A tyrosine on a β-strand, flanked by leucine, isoleucine and proline side chains, marks this site on the target, a bacterial ubiquitin-like domain-containing protein. The binder is a helical minibinder of 63 residues.

Target sequence: MLVPLYGFLKGDTLGLIVLVDDHQPVRDITASLQQAAAPRVPPASHASVYFKGKRLEPHLTVGQAGLEPLDRVDVVPEEGDGV

Starting binder: DEEADYYNKLIALTLLRIAERRGEEEVRRIVKEFQRIAEQGARKGMSPAEIARRLYEIALQLL

This is the structural model for those sequences.
């Protein structure tokens, strides 16, 4: 099932529609939004999707995360290379 | 911006209807184009609400 989301990259004032499927992993939202912003913002190796102020696990599906069409998400690059 | 959020919700609903009629491949192409239009509009100083209204008008024409 298609899930169009309204996504914001951290620090940007421009929101973009991104298109995912409810069986796709949450990390695909990150990839889609970063690609759309790539001319202005280099993609980060690691970024998290936030929904209602909560970090979503990147391996969960869109459906498992409880995301629905029209939901807003924020993508926050994380430069935490873990160490 | 409440107005931008309103129109982006309408855009998302319209994209679901376009997918029903024309298939998912067409909607993927449309979304990429909408992303480019939004970026260009922001670079020209358009507000998020102006961008969202324009994209909604385009989405209705594609329906």
């Amino acid at each position: 099932m298609l899930v169009p989301l309204y996504g914001f990259l951290k620090g940007d004032t421009l929101g973009l529609i991104v298109l995912v499927d409810d069986h796709q992993p949450v990390r695909d939202i990150t990839a889609s939004l970063q690609q759309a912003a790539a001319p202005r913002v280099p993609p980060a190796s690691h970024a998290s999707v936030y929904f209602k102020g909560k970090r979503l696990e990147p391996h969960l599906t869109v459906g498992q995360a409880g995301l629905e069409p029209l939901d807003r998400v924020d993508v926050v690059p994380e430069e935490g290379d873990g160490v | 911006d409440e107005e931008a959020d309103y129109y982006n919700k309408l855009i998302a609903l319209t994209l679901l209807r376009i997918a029903e009629r024309r298939g998912e491949e067409e909607v993927r192409r449309i979304v990429k184009e909408f992303q480019r239009i939004a970026e260009q509009g922001a670079r020209k100083g358009m507000s998020p609400a102006e961008i969202a209204r324009r994209l909604y008008e385009i989405a209705l024409q594609l329906l």

All structures and binding effects described here are computed predictions, not experimental findings. Each mutant is made from, and compared with, the best design so far, called the baseline.

In this model, A42Y appears to leave the binder better at binding. The helix 2 alanine only grazes target L14, whereas tyrosine rests against L14 and R40 and hydrogen-bonds to T13, so its longer reach probably helps. Binder D5 also gains a hydrogen bond to target Y6. This mutant becomes the baseline.

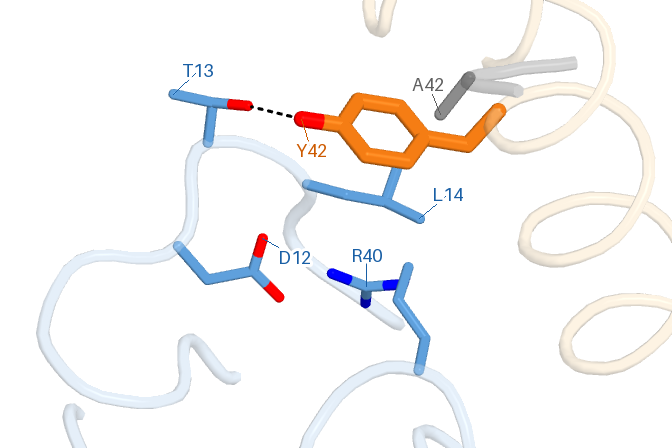
A42Y beside target T13, L14 and R40, with the old side chain gray, the new one orange and target residues blue. Throughout, dashed lines are the polar contacts of just the one model drawn; the description keeps to bonds found in a majority of the models.

Carrying E39D, the complex appears about as stable as the baseline. The shorter acid on helix 2 keeps the salt bridge to target R40 and touches target P39, although binder Y42 loses its hydrogen bond. Charge may matter more than length here. E39 stays.

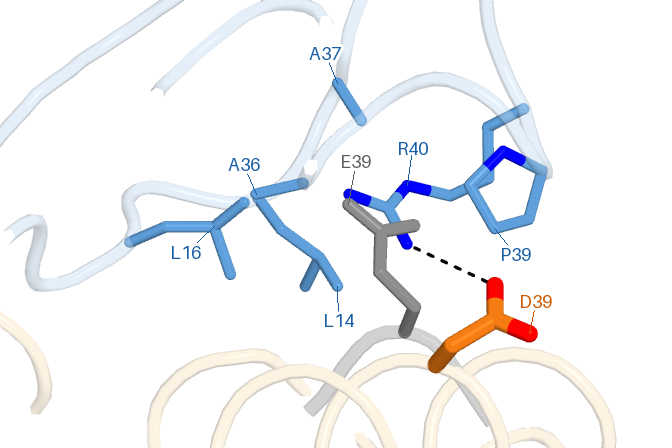
E39D with target A36, P39 and R40.

The D5V mutant is predicted to engage the target less strongly and is set aside. Valine on helix 1 still lies against target Y6 but cannot hydrogen-bond to it, and its small nonpolar surface apparently offers too little in exchange.

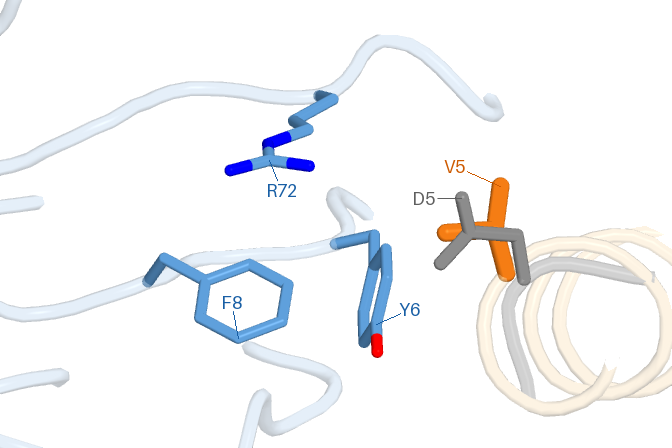
D5V with target Y6, F8 and R72.

With L13D introduced, the computed affinity falls. Both side chains merely brush target L70 from helix 1, so the contacts do not explain the loss. A charge near a hydrophobic surface, or aspartate's poor fit to helices, may be responsible. Leucine is retained.

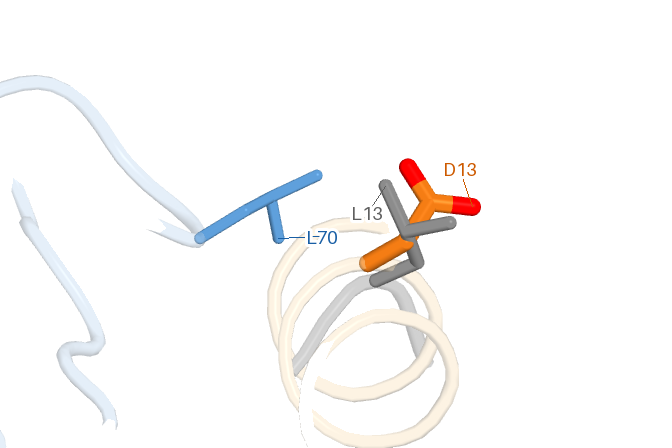
L13D with target L70.

The binder bearing A38L and Y42R is expected to engage the target far less tightly. In the baseline, A38 on helix 2 sits at the fringe of target L14 and L16, while Y42 meets target T13, L14 and R40. The mutant cannot be placed reliably on the target. Crowding by leucine and repulsion between arginines are both plausible, but neither substitution can be singled out, and both are dropped.

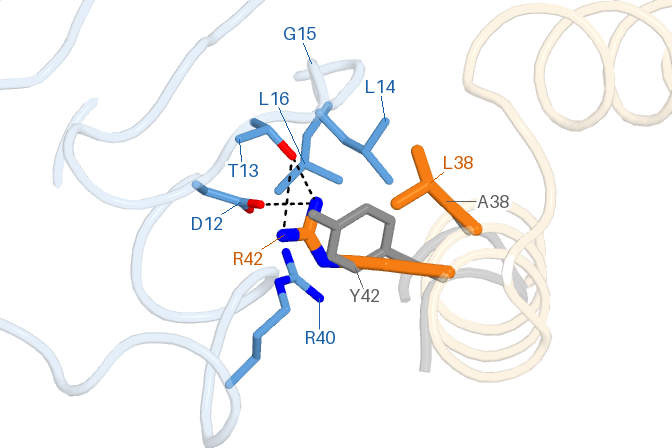
A38L and Y42R with target T13, L14, L16 and R40.

With K9R and Q35H together, predicted binding goes up. On helix 1, lysine hardly reaches target L70, whereas arginine hydrogen-bonds to its backbone. On helix 2, histidine preserves glutamine's hydrogen bond to the target I17 backbone and its contact with A36, and adds target L16. Binder E39 and I51 gain contacts with target P39 and L14 respectively, while Y42 loses its hold on target T13 and L14. Either substitution could account for the gain, and both enter the baseline.

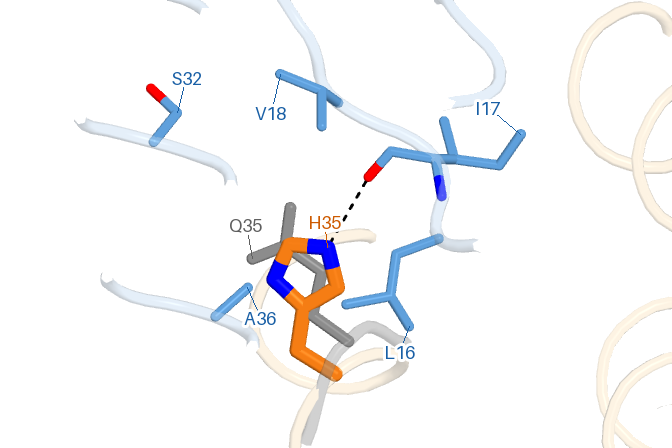
Q35H with target L16, I17 and A36.

A4V appears, in the model, to leave the binder worse at binding. The helix 1 alanine skims target Y6, and valine makes no lasting contact. Elsewhere, binder L15 and V31 gain packing against target I17, and P48 against target T13, so the contacts give no clear reason for the decline. A4 stays.

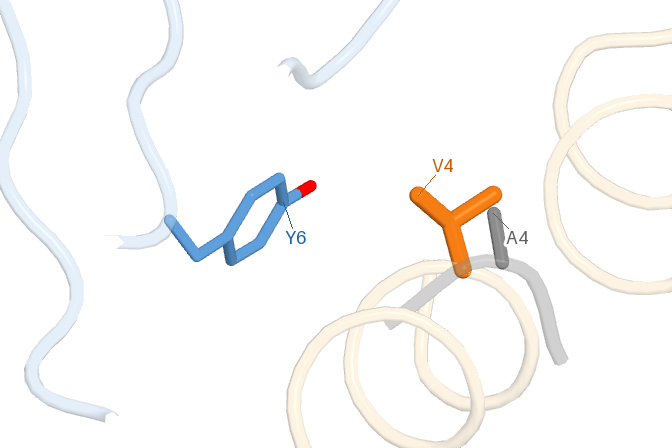
A4V with target Y6.

With D5F, the modelled complex is about as stable as the baseline, which is kept. The hydrogen bond to target Y6 disappears but packing remains, and binder N8 picks up target I17. An aromatic ring against the tyrosine may repay the lost bond in a way that valine does not.

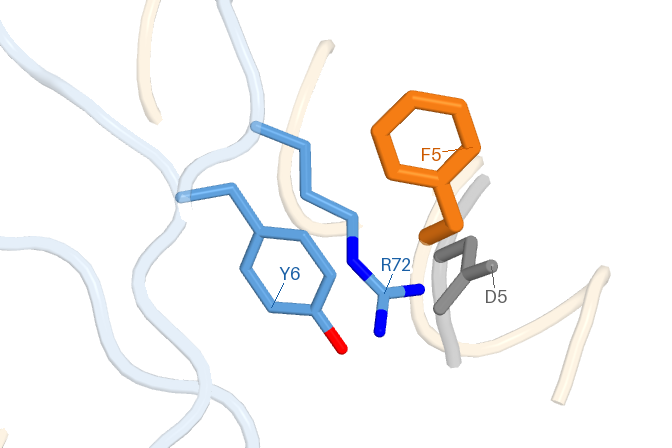
D5F with target Y6 and R72.

The mutant combining H35L and E39Y is predicted to engage the target far less strongly, and no dependable bound structure emerges. Leucine cannot make histidine's hydrogen bond to the target I17 backbone, and tyrosine cannot replace the salt bridge to target R40. Removing these polar anchors from helix 2 is a likely cause, though their shares are unknown. Neither substitution is kept.

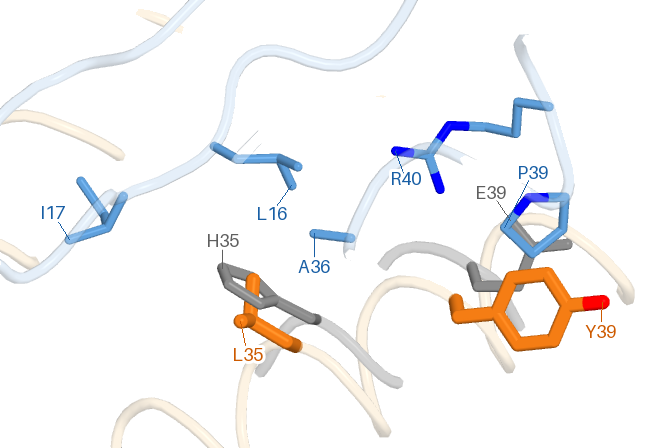
H35L and E39Y with target L16, I17, A36, P39 and R40.

Once D5N and L16Q are introduced, the computed affinity falls, and the pair is discarded. The contacts look unchanged: asparagine still packs and hydrogen-bonds with target Y6, and glutamine, further along helix 1, still lies on target P4 and P69. The cost may come from setting a polar amide against nonpolar proline rings, from losing the charge at position 5, or from both.

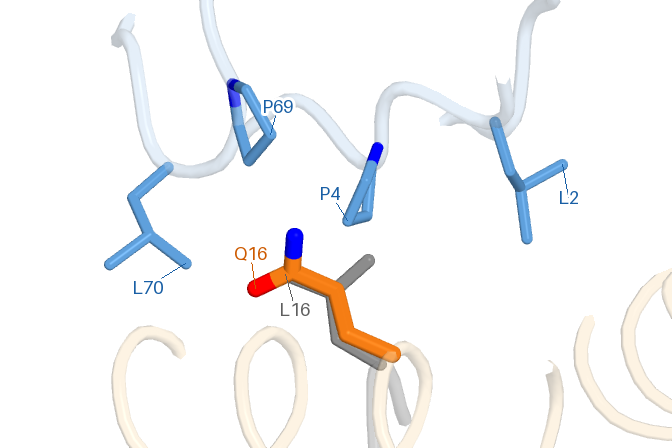
L16Q with target L2, P4, P69 and L70.

The binder bearing H35Y is expected to engage the target about as tightly as the baseline does. Tyrosine reproduces histidine's contacts with target L16 and A36 and its hydrogen bond to the I17 backbone, though binder V27 slips off target L2. Either polar ring seems to serve, and H35 remains.

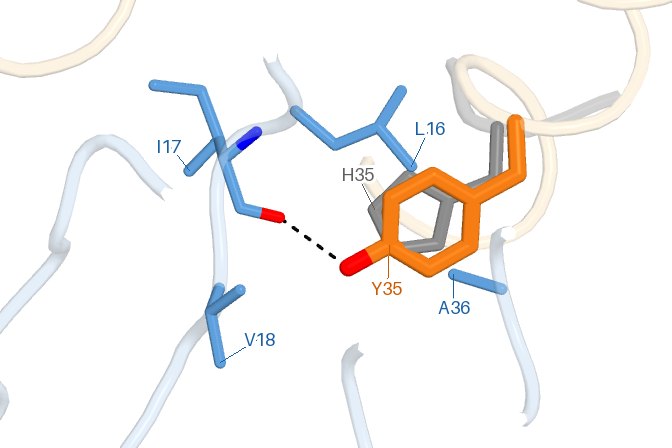
H35Y with target L16, I17, V18 and A36.

With A19G, predicted binding stays about level. This helix 1 alanine has only a glancing contact with target L2, and glycine has no steady one, so there is probably little to lose. The baseline is unchanged.

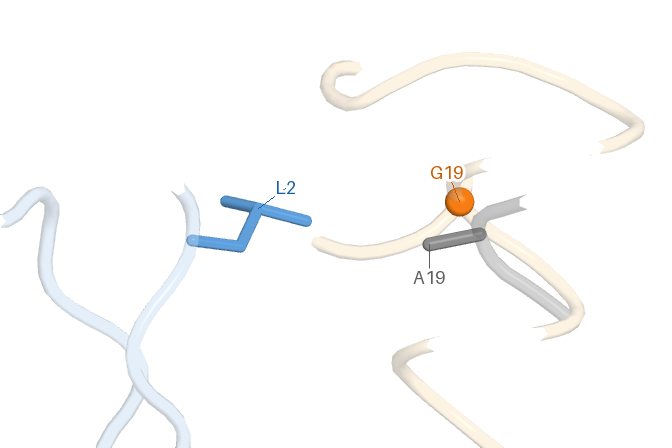
A19G with target L2.

In the model, N8L appears to make the binder better at binding. Asparagine on helix 1 rests only on target Y6, while leucine spreads across target Y6, F8, G15 and L16. Binder R9 also settles against Y6, and L15 and V31 against target I17. A nonpolar side chain presumably suits this hydrophobic patch better than an amide, which is costly to strip of water. The substitution joins the baseline.

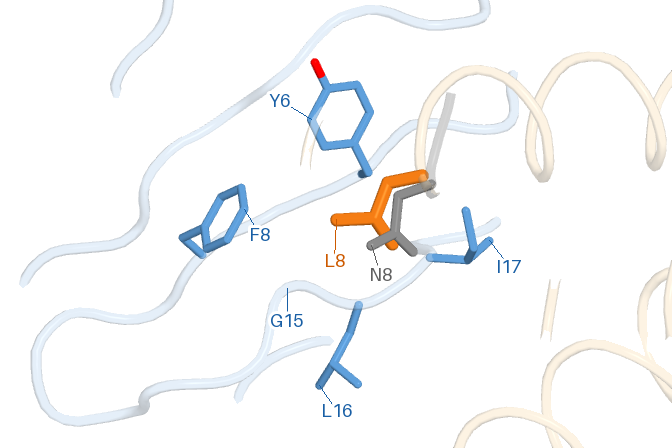
N8L with target Y6, F8, G15, L16 and I17.

Carrying I11T, the modelled complex appears less stable. Isoleucine on helix 1 leans on target I17, which the smaller, more polar threonine scarcely reaches. Binder L8 gains contact with I17, but D5 loses its hydrogen bond to target Y6, and Y42 and P48 lose their packing with target L14 and T13. The isoleucine may help seat the wider interface, and it stays.

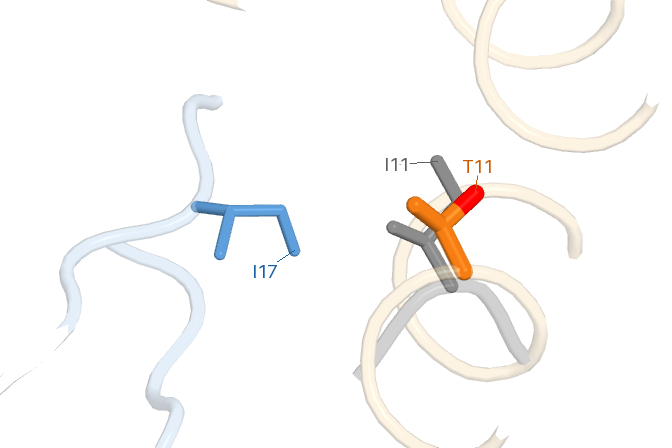
I11T with target I17.

The S47T mutant is predicted to engage the target about as strongly as the baseline does. Neither side chain at this loop position makes sustained contact with the target, which fits the lack of effect. Serine is kept.

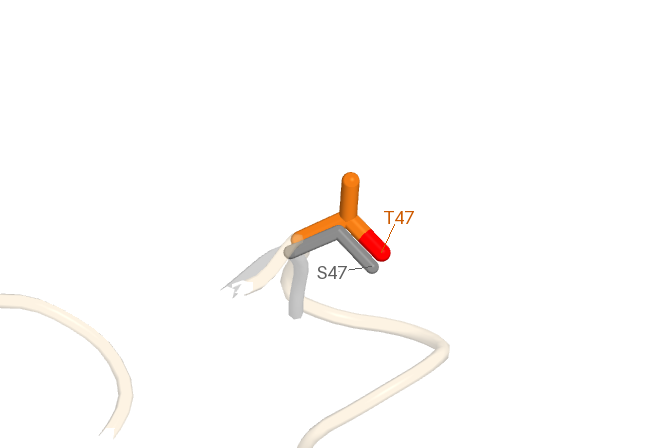
S47T, with no target residue near enough to be drawn.

With D5E and R21K introduced, the computed affinity holds roughly steady. Glutamate keeps the hydrogen bond and packing with target Y6, along with the salt bridge to target R72 that aspartate makes in this baseline. It adds packing with target F8 and R72, while binder L8 trades F8 for target I17. Position 21 on helix 1 has no regular target contact in either form. Neither substitution is adopted.

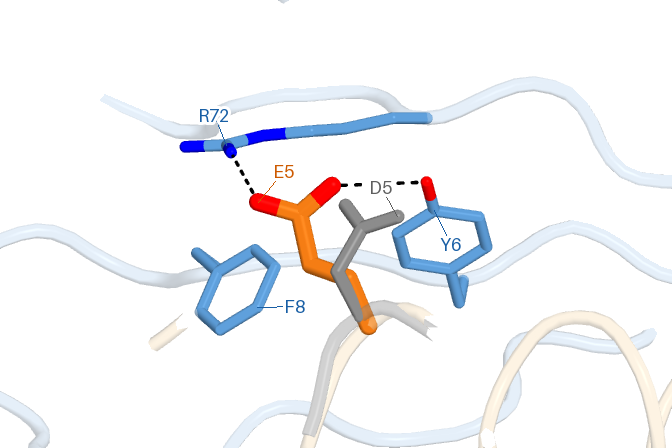
D5E with target Y6, F8 and R72.

The best design overall carries N8L, K9R, Q35H and A42Y. It is predicted to bind far better than the starting binder, and its interface is modelled with confidence.

Final binder: DEEADYYLRLIALTLLRIAERRGEEEVRRIVKEFHRIAEQGYRKGMSPAEIARRLYEIALQLL

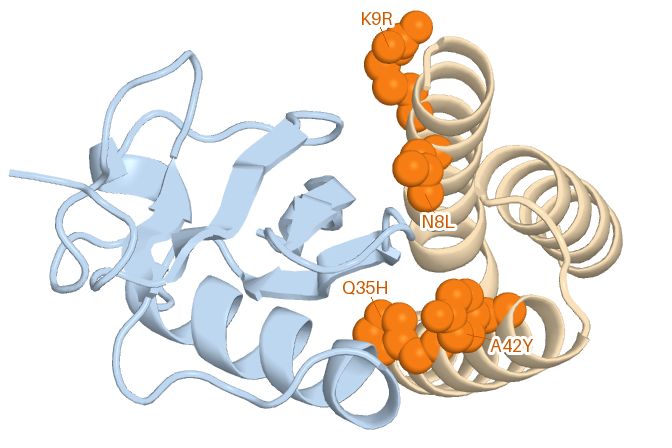
The whole final complex, with the target pale blue, the binder pale orange and side chains that differ from the start as orange spheres.

For this target, the predictions favor a hydrophobic face laid across the strands. On helix 1, that means leucine at binder position 8 against target Y6 and F8, isoleucine at 11 against I17, and nonpolar residues at 12, 13 and 16 near P4, P69 and L70. Binder L15, V27 and V31 extend the cover over target I17, L19 and L2, and tyrosine at 42 reaches target L14 and R40.

Around that face, the predictions favor matched polar groups. Position 35 suits a ring able to hydrogen-bond to the target I17 backbone, and position 39 an acid of either length facing target R40. Position 5 accepts an acid or phenylalanine beside target Y6. Arginine at 9 is compatible, though its separate contribution is untested.

The predictions argue against valine at 4 or 5, threonine at 11, aspartate at 13, and the pairing of D5N with L16Q. The heaviest predicted penalties fall on helix 2, where A38L with Y42R, or H35L with E39Y, leaves the binder without a reliable seat on the target.